Interviewer: The target is a phage protein from Pseudomonadota: MQKLTLDYIKSLIVNADYQRFGDALTVCVLTLKNGFTVTGESACINKADFDADIGQKIAYDNAVEKIWQLEGYLAVQRKYEAAL

The starting binder is an antibody Fv: VH: DVQLQESGPSLVKPSQTLSLTCSVTGDSISSDYWSWIRKFPGNRLEYMGYVANERIIFYNPSLKSRISITRDTSKNQYYLDLNSVTTEDTATYYCANDSPYYWGQGTLVTVSA VL: DIVLTQSPATLSVTPGNSVSLSCRASQSVRDNLHWYQQKSHESPRLLIKYADELDSGIPSRFRGRGRGTRFRLSINSVETEDFGMYFCQQNYRQLVTFGGGTKLEIK

Modelled complex:
Amino acid sequence: MQKLTLDYIKSLIVNADYQRFGDALTVCVLTLKNGFTVTGESACINKADFDADIGQKIAYDNAVEKIWQLEGYLAVQRKYEAAL
Amino acid sequence: DVQLQESGPSLVKPSQTLSLTCSVTGDSISSDYWSWIRKFPGNRLEYMGYVANERIIFYNPSLKSRISITRDTSKNQYYLDLNSVTTEDTATYYCANDSPYYWGQGTLVTVSA
Amino acid sequence: DIVLTQSPATLSVTPGNSVSLSCRASQSVRDNLHWYQQKSHESPRLLIKYADELDSGIPSRFRGRGRGTRFRLSINSVETEDFGMYFCQQNYRQLVTFGGGTKLEIK
């Protein structure tokens, strides 16, 4: 059974952009090989915990989680279609 | 067959920049993610970050922007710069490709006056 | 950050016996858990990738299993060359983390 791996997901990513809004919100935009984009966000509730590097890490991870979900759906759909 | 070899000074003074080179053979560095990892005395491993290209770079936030990882595809090398070192940066430094990792031999860097 | 907790810290075994090492993640890493061996004065060597896939050239006496938060590395009929440190590592998140290690030593 093929496993969906982070190595494969990382191979799909061709660009990562970050934008900060104020001092509490970071947004990451990942661009994939096929031109599709996903976003991830990090909003810090406690301003004492705000850190630009941590914000970027969380926003990236949240964007990648969306790719996990999309690729997971696609893998199941392709398995379903192969069984028709 | 990918092979990685670390090189650079074994002794660095506090407040200076620690600079290391990873030389890669058997694959082009333009086609993968290239990492730095360090092992402290006491066997604790810390992931430092990676470079894949100029737009896809990650640094461990614990390093507080002291870190830079760059590459030179013409030499098939990538580099670690760690600024403003202290004795707490004494560790064995490894370069490694992609995750899961295949590791270089490691180089001990001691930070001491 | 995803914390990986390995147990036991030290495991003493007579060659020929079998052992099992544990790695527990503080949150799910799906299958993104890898096992390394590190002998004295050597760099880490990849044993198992993605929870249960043996890396090329690794003896079949090594077996990985698990998913989510609980993982095990088994060594059937331990050989003298197997003594050393064993680490788990996750790459589910961008910030990669490692377990604290299990030392496998001769009884």
């Amino acid at each position: 059974m093929q496993k969906l791996t982070l190595d494969y997901i990382k191979s799909l990513i061709v660009n990562a952009d970050y934008q900060r809004f104020g001092d509490a919100l970071t947004v990451c935009v990942l661009t994939l090989k096929n031109g599709f984009t996903v976003t991830g966000e990090s909003a810090c509730i406690n301003k004492a915990d705000f850190d630009a590097d941590i914000g970027q890490k969380i926003a990236y991870d949240n964007a990648v989680e969306k790719i996990w979900q999309l690729e997971g759906y696609l893998a199941v759909q392709r398995k379903y279609e192969a069984a028709l | 067959d990918v092979q990685l070899q670390e090189s650079g000074p074994s002794l660095v003074k506090p407040s200076q920049t620690l600079s290391l080179t990873c030389s890669v053979t058997g694959d082009s560095i333009s086609s993968d993610y290239w990492s730095w990892i360090r092992k402290f005395p006491g066997n604790r491993l810390e992931y430092m970050g990676y470079v894949a290209n100029e737009r896809i770079i990650f640094y461990n936030p614990s390093l507080k922007s002291r870190i830079s990882i760059t590459r030179d595809t013409s030499k098939n090398q990538y580099y670690l710069d760690l600024n403003s070192v202290t004795t707490e940066d004494t560790a064995t430094y490894y370069c490694a490709n992609d995750s899961p990792y295949y590791w270089g031999q490691g180089t001990l860097v001691t930070v001491s006056a | 950050d995803i914390v990986l907790t390995q147990s036991p810290a030290t495991l003493s075994v007579t060659p020929g016996n079998s052992v099992s090492l544990s790695c527990r993640a503080s949150q799910s890493v799906r299958d993104n858990l890898h096992w390394y061996q590190q002998k004295s004065h050597e760099s880490p060597r990849l044993l198992i990738k993605y929870a249960d896939e043996l890396d090329s050239g690794i003896p079949s006496r090594f077996r990985g299993r698990g998913r989510g938060t609980r993982f095990r590395l088994s060594i059937n009929s331990v050989e003298t060359e197997d003594f050393g440190m064993y680490f788990c590592q996750q790459n589910y998140r961008q910030l990669v983390t490692f377990g604290g290690g299990t030392k496998l030593e001769i009884k």

Where do they meet?

Designer: The site includes the target's helical residues Leu6, Asp7, Lys10, Lys57, Tyr60, Asp61, Glu65 and Trp68, the strand from Val14 to Ala16, and loop residues Lys3, Thr5 and Ile13. HC and LC mark the antibody's heavy and light chains, each numbered sequentially; unmarked residues are the target's. All structures and binding effects here are computed estimates, untested by experiment. Each variant is compared with the parent, the best design so far.

Interviewer: What does HC Y33E + LC N91D do?

Designer: It is predicted to impair binding severely. In the parent, HC Tyr33 rests against Lys10 and LC Asn91 against Leu6. The variant has no reliable placement, but losing an aromatic surface or putting charge beside a leucine could be costly.

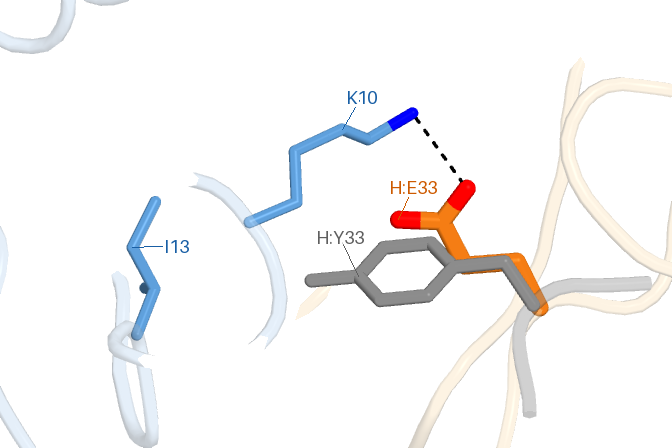
HC Y33E near Lys10 and Ile13, with the old side chain gray, the new one orange and target residues blue. Here and below, any dashes link polar atoms that lie close in one sampled model; the discussion ignores those that don't recur across predictions.

Interviewer: And HC Y33L + LC R30N?

Designer: Expect a much weaker binder, with uncertain geometry. Leucine lacks the flat ring that HC Tyr33 offers Lys10, and asparagine may be too short to reach Trp68 as LC Arg30 does.

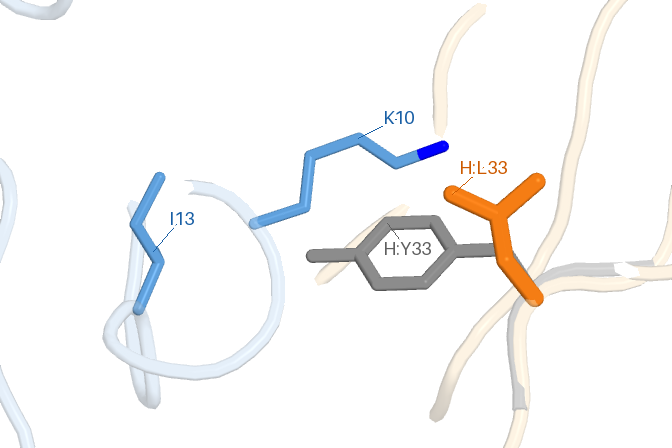
HC Y33L near Lys10 and Ile13, laid onto the parent's pose.

Interviewer: How about LC D31Y + LC N91M?

Designer: The pair is expected to hurt badly. It removes an acid beside Lys3 and enlarges the side chain against Leu6. Lost attraction or crowding could be responsible, though the modeled complex is too uncertain to say.

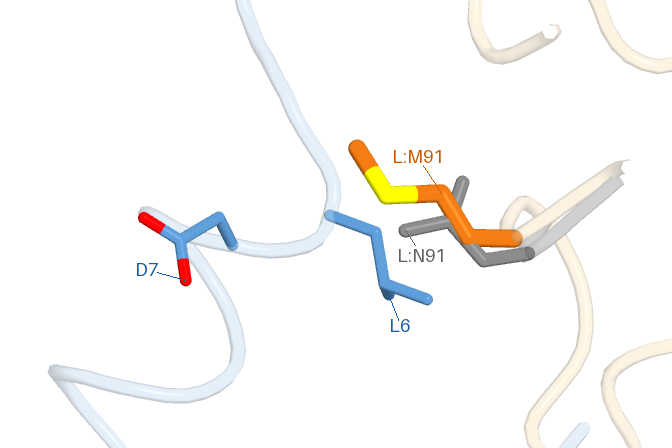
LC N91M near Leu6 and Asp7, laid onto the parent's pose.

Interviewer: What happens with LC R93N + LC L95I?

Designer: Binding is predicted to be greatly impaired, and no dependable arrangement emerges. LC Arg93 lies against Asp61 and forms a salt bridge with Glu65, which a neutral asparagine cannot do. Isoleucine also reshapes the surface that LC Leu95 presents to Lys57.

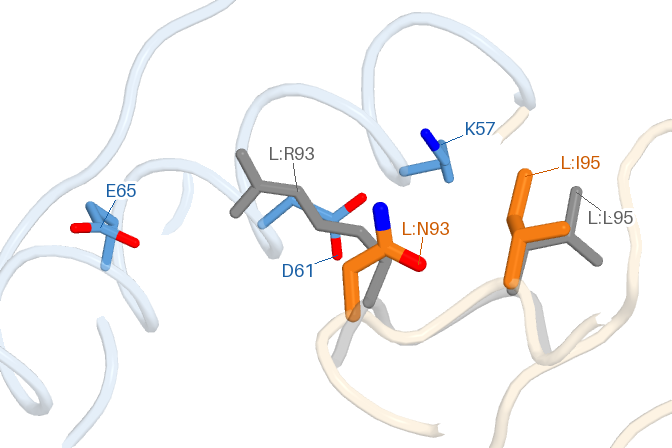
LC R93N + LC L95I near Lys57, Asp61 and Glu65.

Interviewer: Take HC R55K + LC N91T.

Designer: That variant is expected to be a weaker binder. HC Arg55 contacts Asn15 and pairs with Asp17. Lysine keeps the charge, while threonine puts a branch close to the backbone at LC 91, beside Leu6. Without a trustworthy structure, I cannot separate their effects.

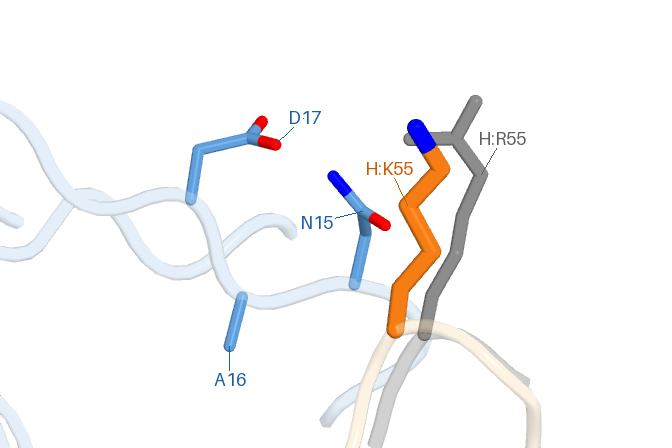
HC R55K near Asn15, Ala16 and Asp17.

Interviewer: What about HC I56L + LC N32S?

Designer: This is predicted to improve binding and becomes the parent. HC Leu56 keeps the contacts with Ile13 and Val14 but leaves Asn15. LC Ser32 only grazes Leu6, losing the asparagine's hydrogen bond to its backbone. Meanwhile, HC Arg55 gains a backbone-to-backbone hydrogen bond with Ala16, and LC Tyr50 bonds to the Asp7 backbone. A closer fit along the strand may outweigh the losses.

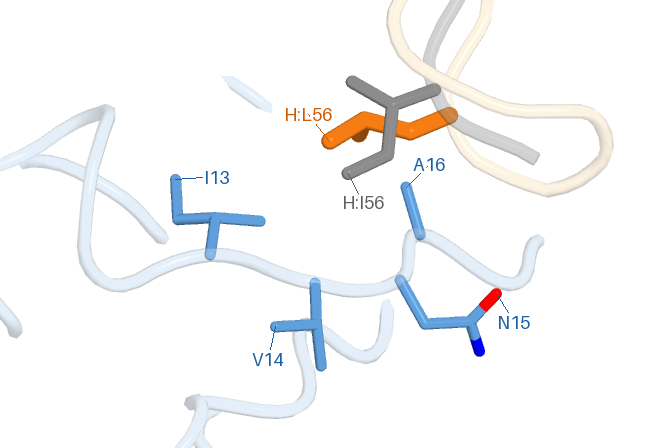
HC I56L near Ile13, Val14, Asn15 and Ala16.

Interviewer: How does HC D98Y + LC L95I fare?

Designer: It is expected to hurt substantially. HC Asp98 sits near the like-charged Asp7, but also near Lys10, its salt-bridge partner in the starting design. Tyrosine removes the charge and adds bulk, while isoleucine again alters the contact with Lys57. The variant's position is unresolved, so either could matter.

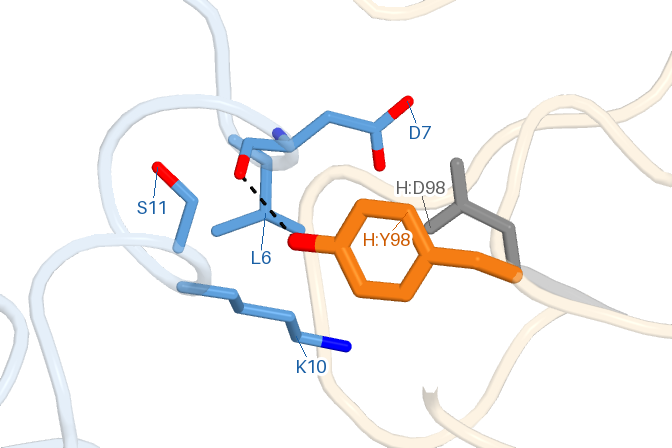
HC D98Y near Leu6, Asp7, Lys10 and Ser11.

Interviewer: And HC Y33W + LC Y50D?

Designer: The result is expected to be a stronger binder, so both carry forward. HC Trp33 still lies against Lys10, though without the tyrosine's hydrogen bond to its backbone. LC Asp50 retains the contacts with Kys3 and Thr5 but swaps hydrogen bonds to Asp7 for a like-charge encounter, and LC Glu53 loses a salt bridge to Lys3. These changes don't explain the gain, although tryptophan's broader ring may cover the lysine better.

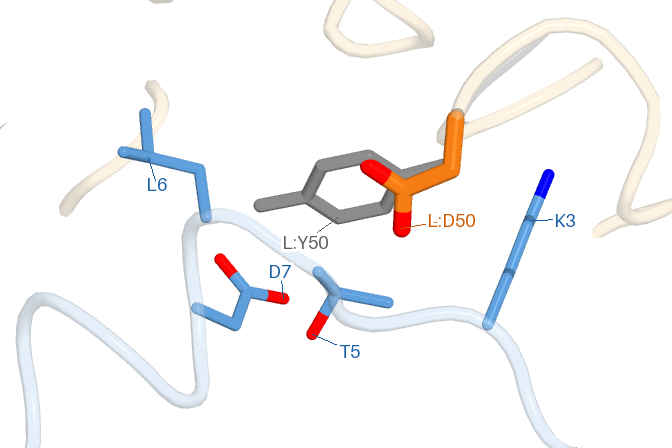
LC Y50D near Lys3, Thr5, Leu6 and Asp7.

Interviewer: What follows from LC S32M + LC R93K?

Designer: Binding is predicted to improve, making this the parent. Where serine hardly reaches Leu6 and Trp68, LC Met32 nestles against both, plausibly burying more nonpolar surface. LC Lys93 stays against Asp61 but gives up the Glu65 salt bridge. LC Glu53 pairs with Lys3 again, and LC Asp50 loses its contacts with Lys3 and Thr5 along with its awkward proximity to Asp7.

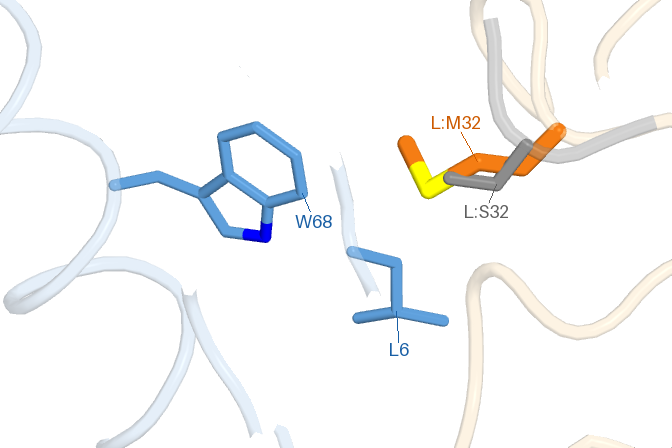
LC S32M near Leu6 and Trp68.

Interviewer: Consider HC S31D + HC P100G + LC Y92N.

Designer: Together they are expected to help, and all are kept. Neither HC position touches the target consistently, before or after. LC Asn92 gives up the tyrosine's packing and hydrogen bond with Glu65, and HC Tyr101 loosens from Asp7. The contacts leave this improvement unexplained.

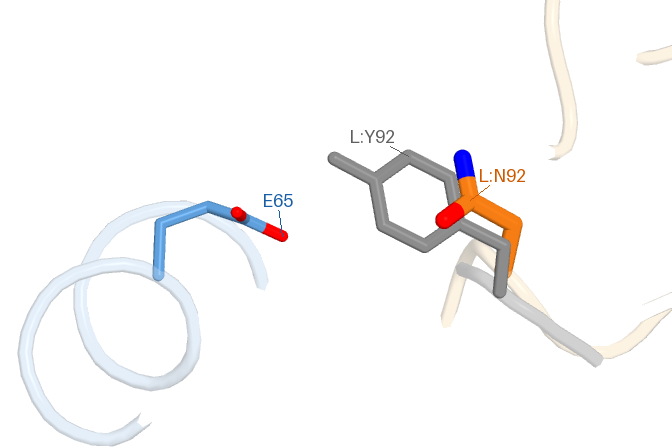
LC Y92N near Glu65.

Interviewer: What of HC F58G + LC D50H?

Designer: A far weaker binder is expected, with no well-defined complex. LC Asp50 only brushes Lys3 and Thr5, whereas HC Phe58 lies against Lys57. Removing that ring is the likelier cause, since a lysine's long hydrocarbon stem suits aromatic packing, but histidine may contribute.

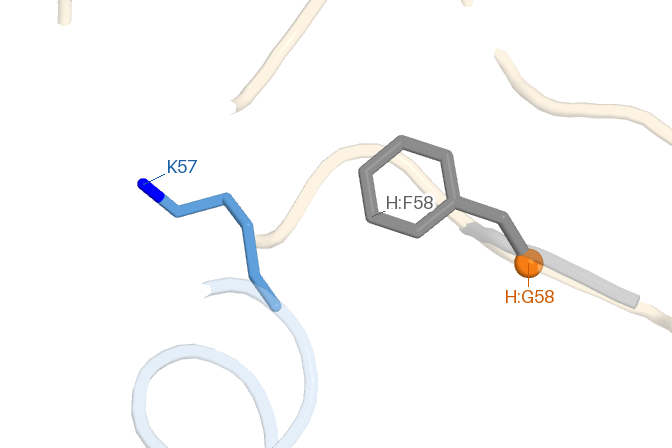
HC F58G near Lys57, laid onto the parent's pose.

Interviewer: And HC R55G + LC Q94V?

Designer: This combination is predicted to improve binding and takes over as parent. HC Gly55 loses the arginine's interactions with Asn15 and Asp17 yet keeps the backbone bond to Ala16, so that side chain appears dispensable here. LC Val94 preserves the glutamine's Tyr60 contact and backbone hydrogen bond to Asp61, and adds packing against Lys57 and Asp61. A compact nonpolar group may fit this helix face better.

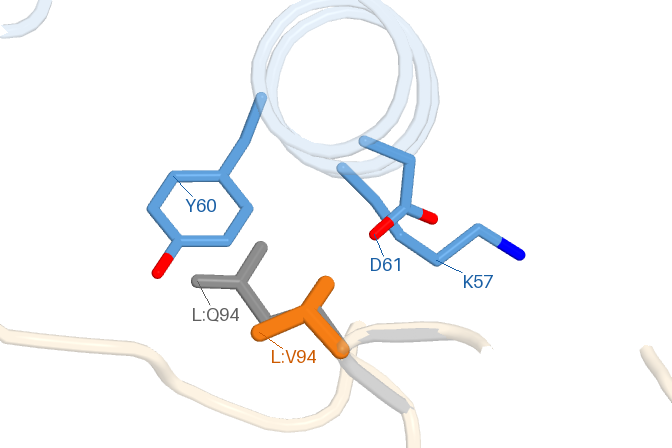
LC Q94V near Lys57, Tyr60 and Asp61.

Interviewer: What does HC L56I + LC L95F do?

Designer: It is expected to hurt. HC Ile56 adds Asn15 to the leucine's contacts with Ile13 and Val14, but HC Asn53 and HC Gly55 lose their hydrogen bonds to the backbones of Val14 and Ala16. LC Phe95 makes only glancing contact with Lys57, where leucine sat snugly. Both changes suggest a poorer fit.

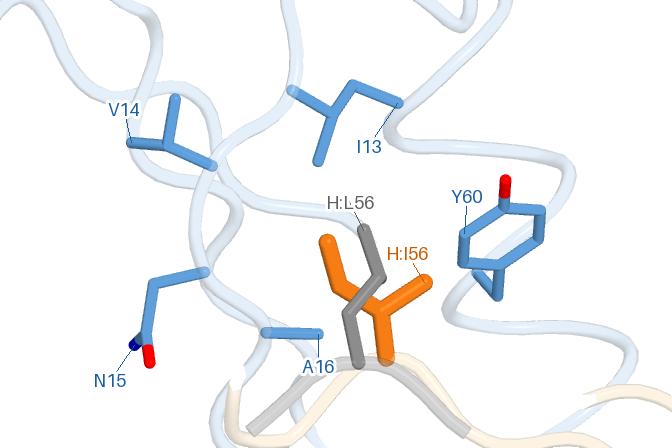
HC L56I near Ile13, Val14, Asn15, Ala16 and Tyr60.

Interviewer: How about HC Y50K + HC L56F + LC L95F?

Designer: These are predicted to impair binding sharply. Lysine brings charge to a position just touching Tyr60, and rings replace the leucines against Ile13, Val14 and Lys57. Crowding is plausible, though there is no credible structure to confirm it.

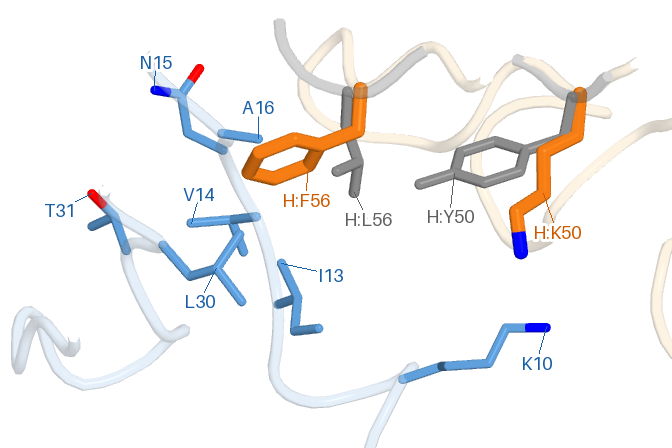
HC L56F + HC Y50K amid Lys10, Ile13 to Ala16, Leu30 and Thr31, laid onto the parent's pose.

Interviewer: And LC M32G + LC K93R + LC V94Y?

Designer: The variant is expected to bind much more weakly, and its placement is doubtful. Glycine removes the side chain against Leu6 and Trp68, while tyrosine may overfill valine's space beside Lys57, Tyr60 and Asp61. Arginine occupied LC 93 beside Asp61 in earlier parents, so it seems the least likely cause.

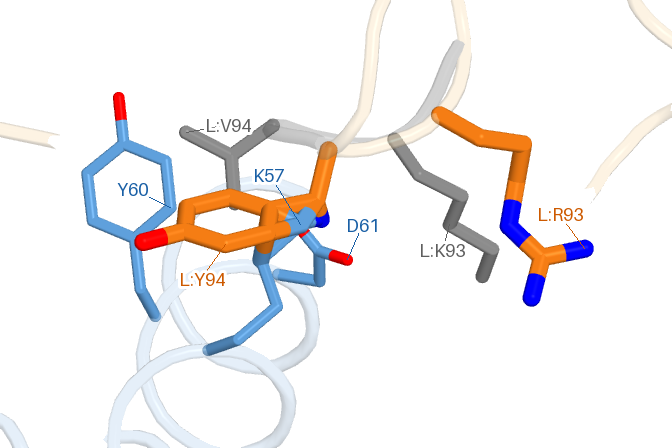
LC V94Y + LC K93R near Lys57, Tyr60 and Asp61.

Interviewer: What happens with HC Y50S + LC D50G?

Designer: The prediction is impaired binding. HC Tyr50 only skims Tyr60, as LC Asp50 does Lys3 and Thr5, and neither replacement holds a contact. HC Trp33 also leaves Ile13, and LC Asp1 loses its salt bridge to Lys57. The original residues may therefore help position other contacts.

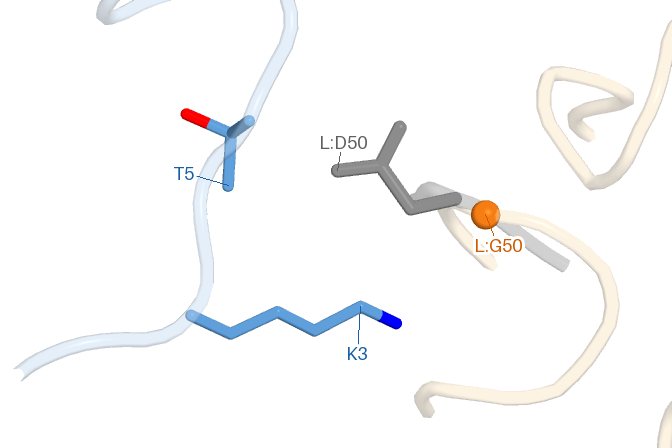
LC D50G near Lys3 and Thr5.

Interviewer: Take HC G55M + HC Y101G + LC V94G.

Designer: Those are expected to hurt greatly, with no settled binding mode. The glycines remove LC Val94's packing against Lys57, Tyr60 and Asp61, and HC Tyr101's faint contact with Asp7. The lost valine is a reasonable suspect. Methionine at HC 55 is less so, since the long arginine there allowed the Ala16 bond.

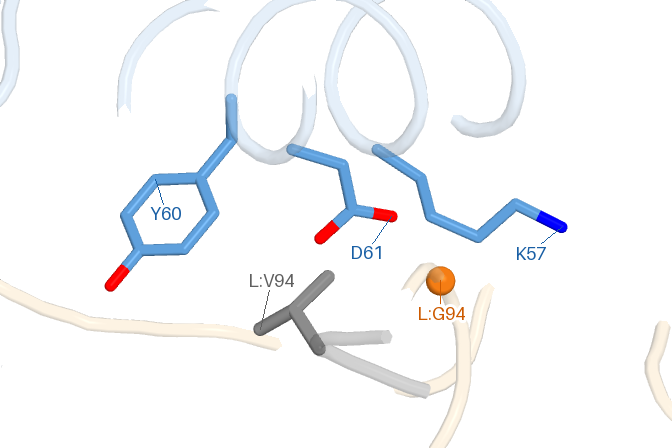
LC V94G near Lys57, Tyr60 and Asp61, laid onto the parent's pose.

Interviewer: And HC Y50W + HC L56M?

Designer: Binding is predicted to be essentially unchanged, so the parent stays. HC Trp50 makes fuller contact with Tyr60 than tyrosine does. HC Met56 keeps Ile13 but trades Val14 for Asn15 and Ala16, and HC Gly55 loses its backbone bond. The gains and losses may cancel.

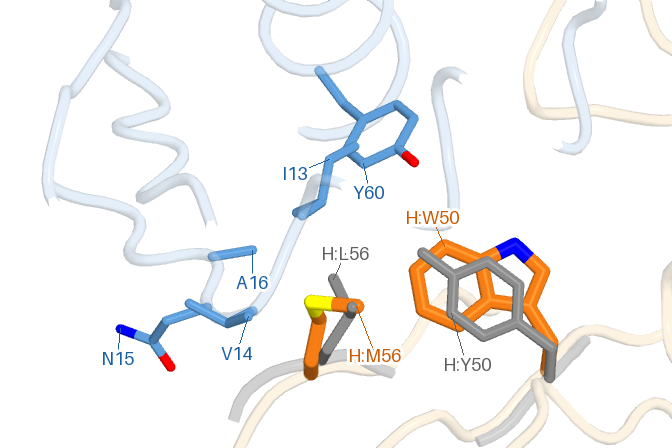
HC L56M + HC Y50W near Ile13, Val14, Asn15, Ala16 and Tyr60.

Interviewer: Which design comes out best overall?

Designer: The parent formed by adding HC R55G + LC Q94V. It has a confidently modeled interface and is expected to be a far stronger binder than the start. It carries HC S31D + Y33W + R55G + I56L + P100G and LC N32M + Y50D + Y92N + R93K + Q94V.

Its sequence is: VH: DVQLQESGPSLVKPSQTLSLTCSVTGDSISDDWWSWIRKFPGNRLEYMGYVANEGLIFYNPSLKSRISITRDTSKNQYYLDLNSVTTEDTATYYCANDSGYYWGQGTLVTVSA VL: DIVLTQSPATLSVTPGNSVSLSCRASQSVRDMLHWYQQKSHESPRLLIKDADELDSGIPSRFRGRGRGTRFRLSINSVETEDFGMYFCQQNNKVLVTFGGGTKLEIK

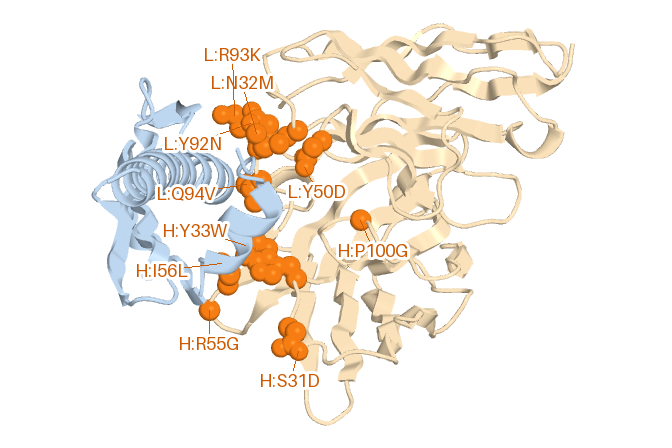
The whole final complex, with the target pale blue, the binder pale orange and side chains differing from the start as orange spheres.

Interviewer: So what does this target want from a binder?

Designer: The predictions favor well-fitted nonpolar surfaces, though mutations come in groups and individual credit is an inference. They favor an aromatic at HC 33 against Lys10 and Ile13, and methionine at LC 32 against Leu6 and Trp68, with LC Asn91 retained beside Leu6. Around Lys57, Tyr60 and Asp61, the preferred set is HC Phe58, HC Pro61, LC Val94 and LC Leu95.

Along the strand, leucine at HC 56 suits Ile13 and Val14 while allowing HC Asn53 and HC Gly55 to bond to the target's backbone. Complementary charges complete the modeled interface: HC Asp98 with Lys10, LC Asp1 with Lys57, LC Asp31 with Lys3, LC Arg30 with Glu65 and LC Lys49 with Asp7. LC Lys93 keeps a positive charge near Asp61.

The predictions argue against losing the ring at HC 33 or HC 58, stripping LC 32 or LC 94 down to glycine, and putting aromatics at HC 56, LC 94 or LC 95. Every variant that replaces LC Asn91 or LC Leu95 is also predicted to bind more weakly, so both are best left in place.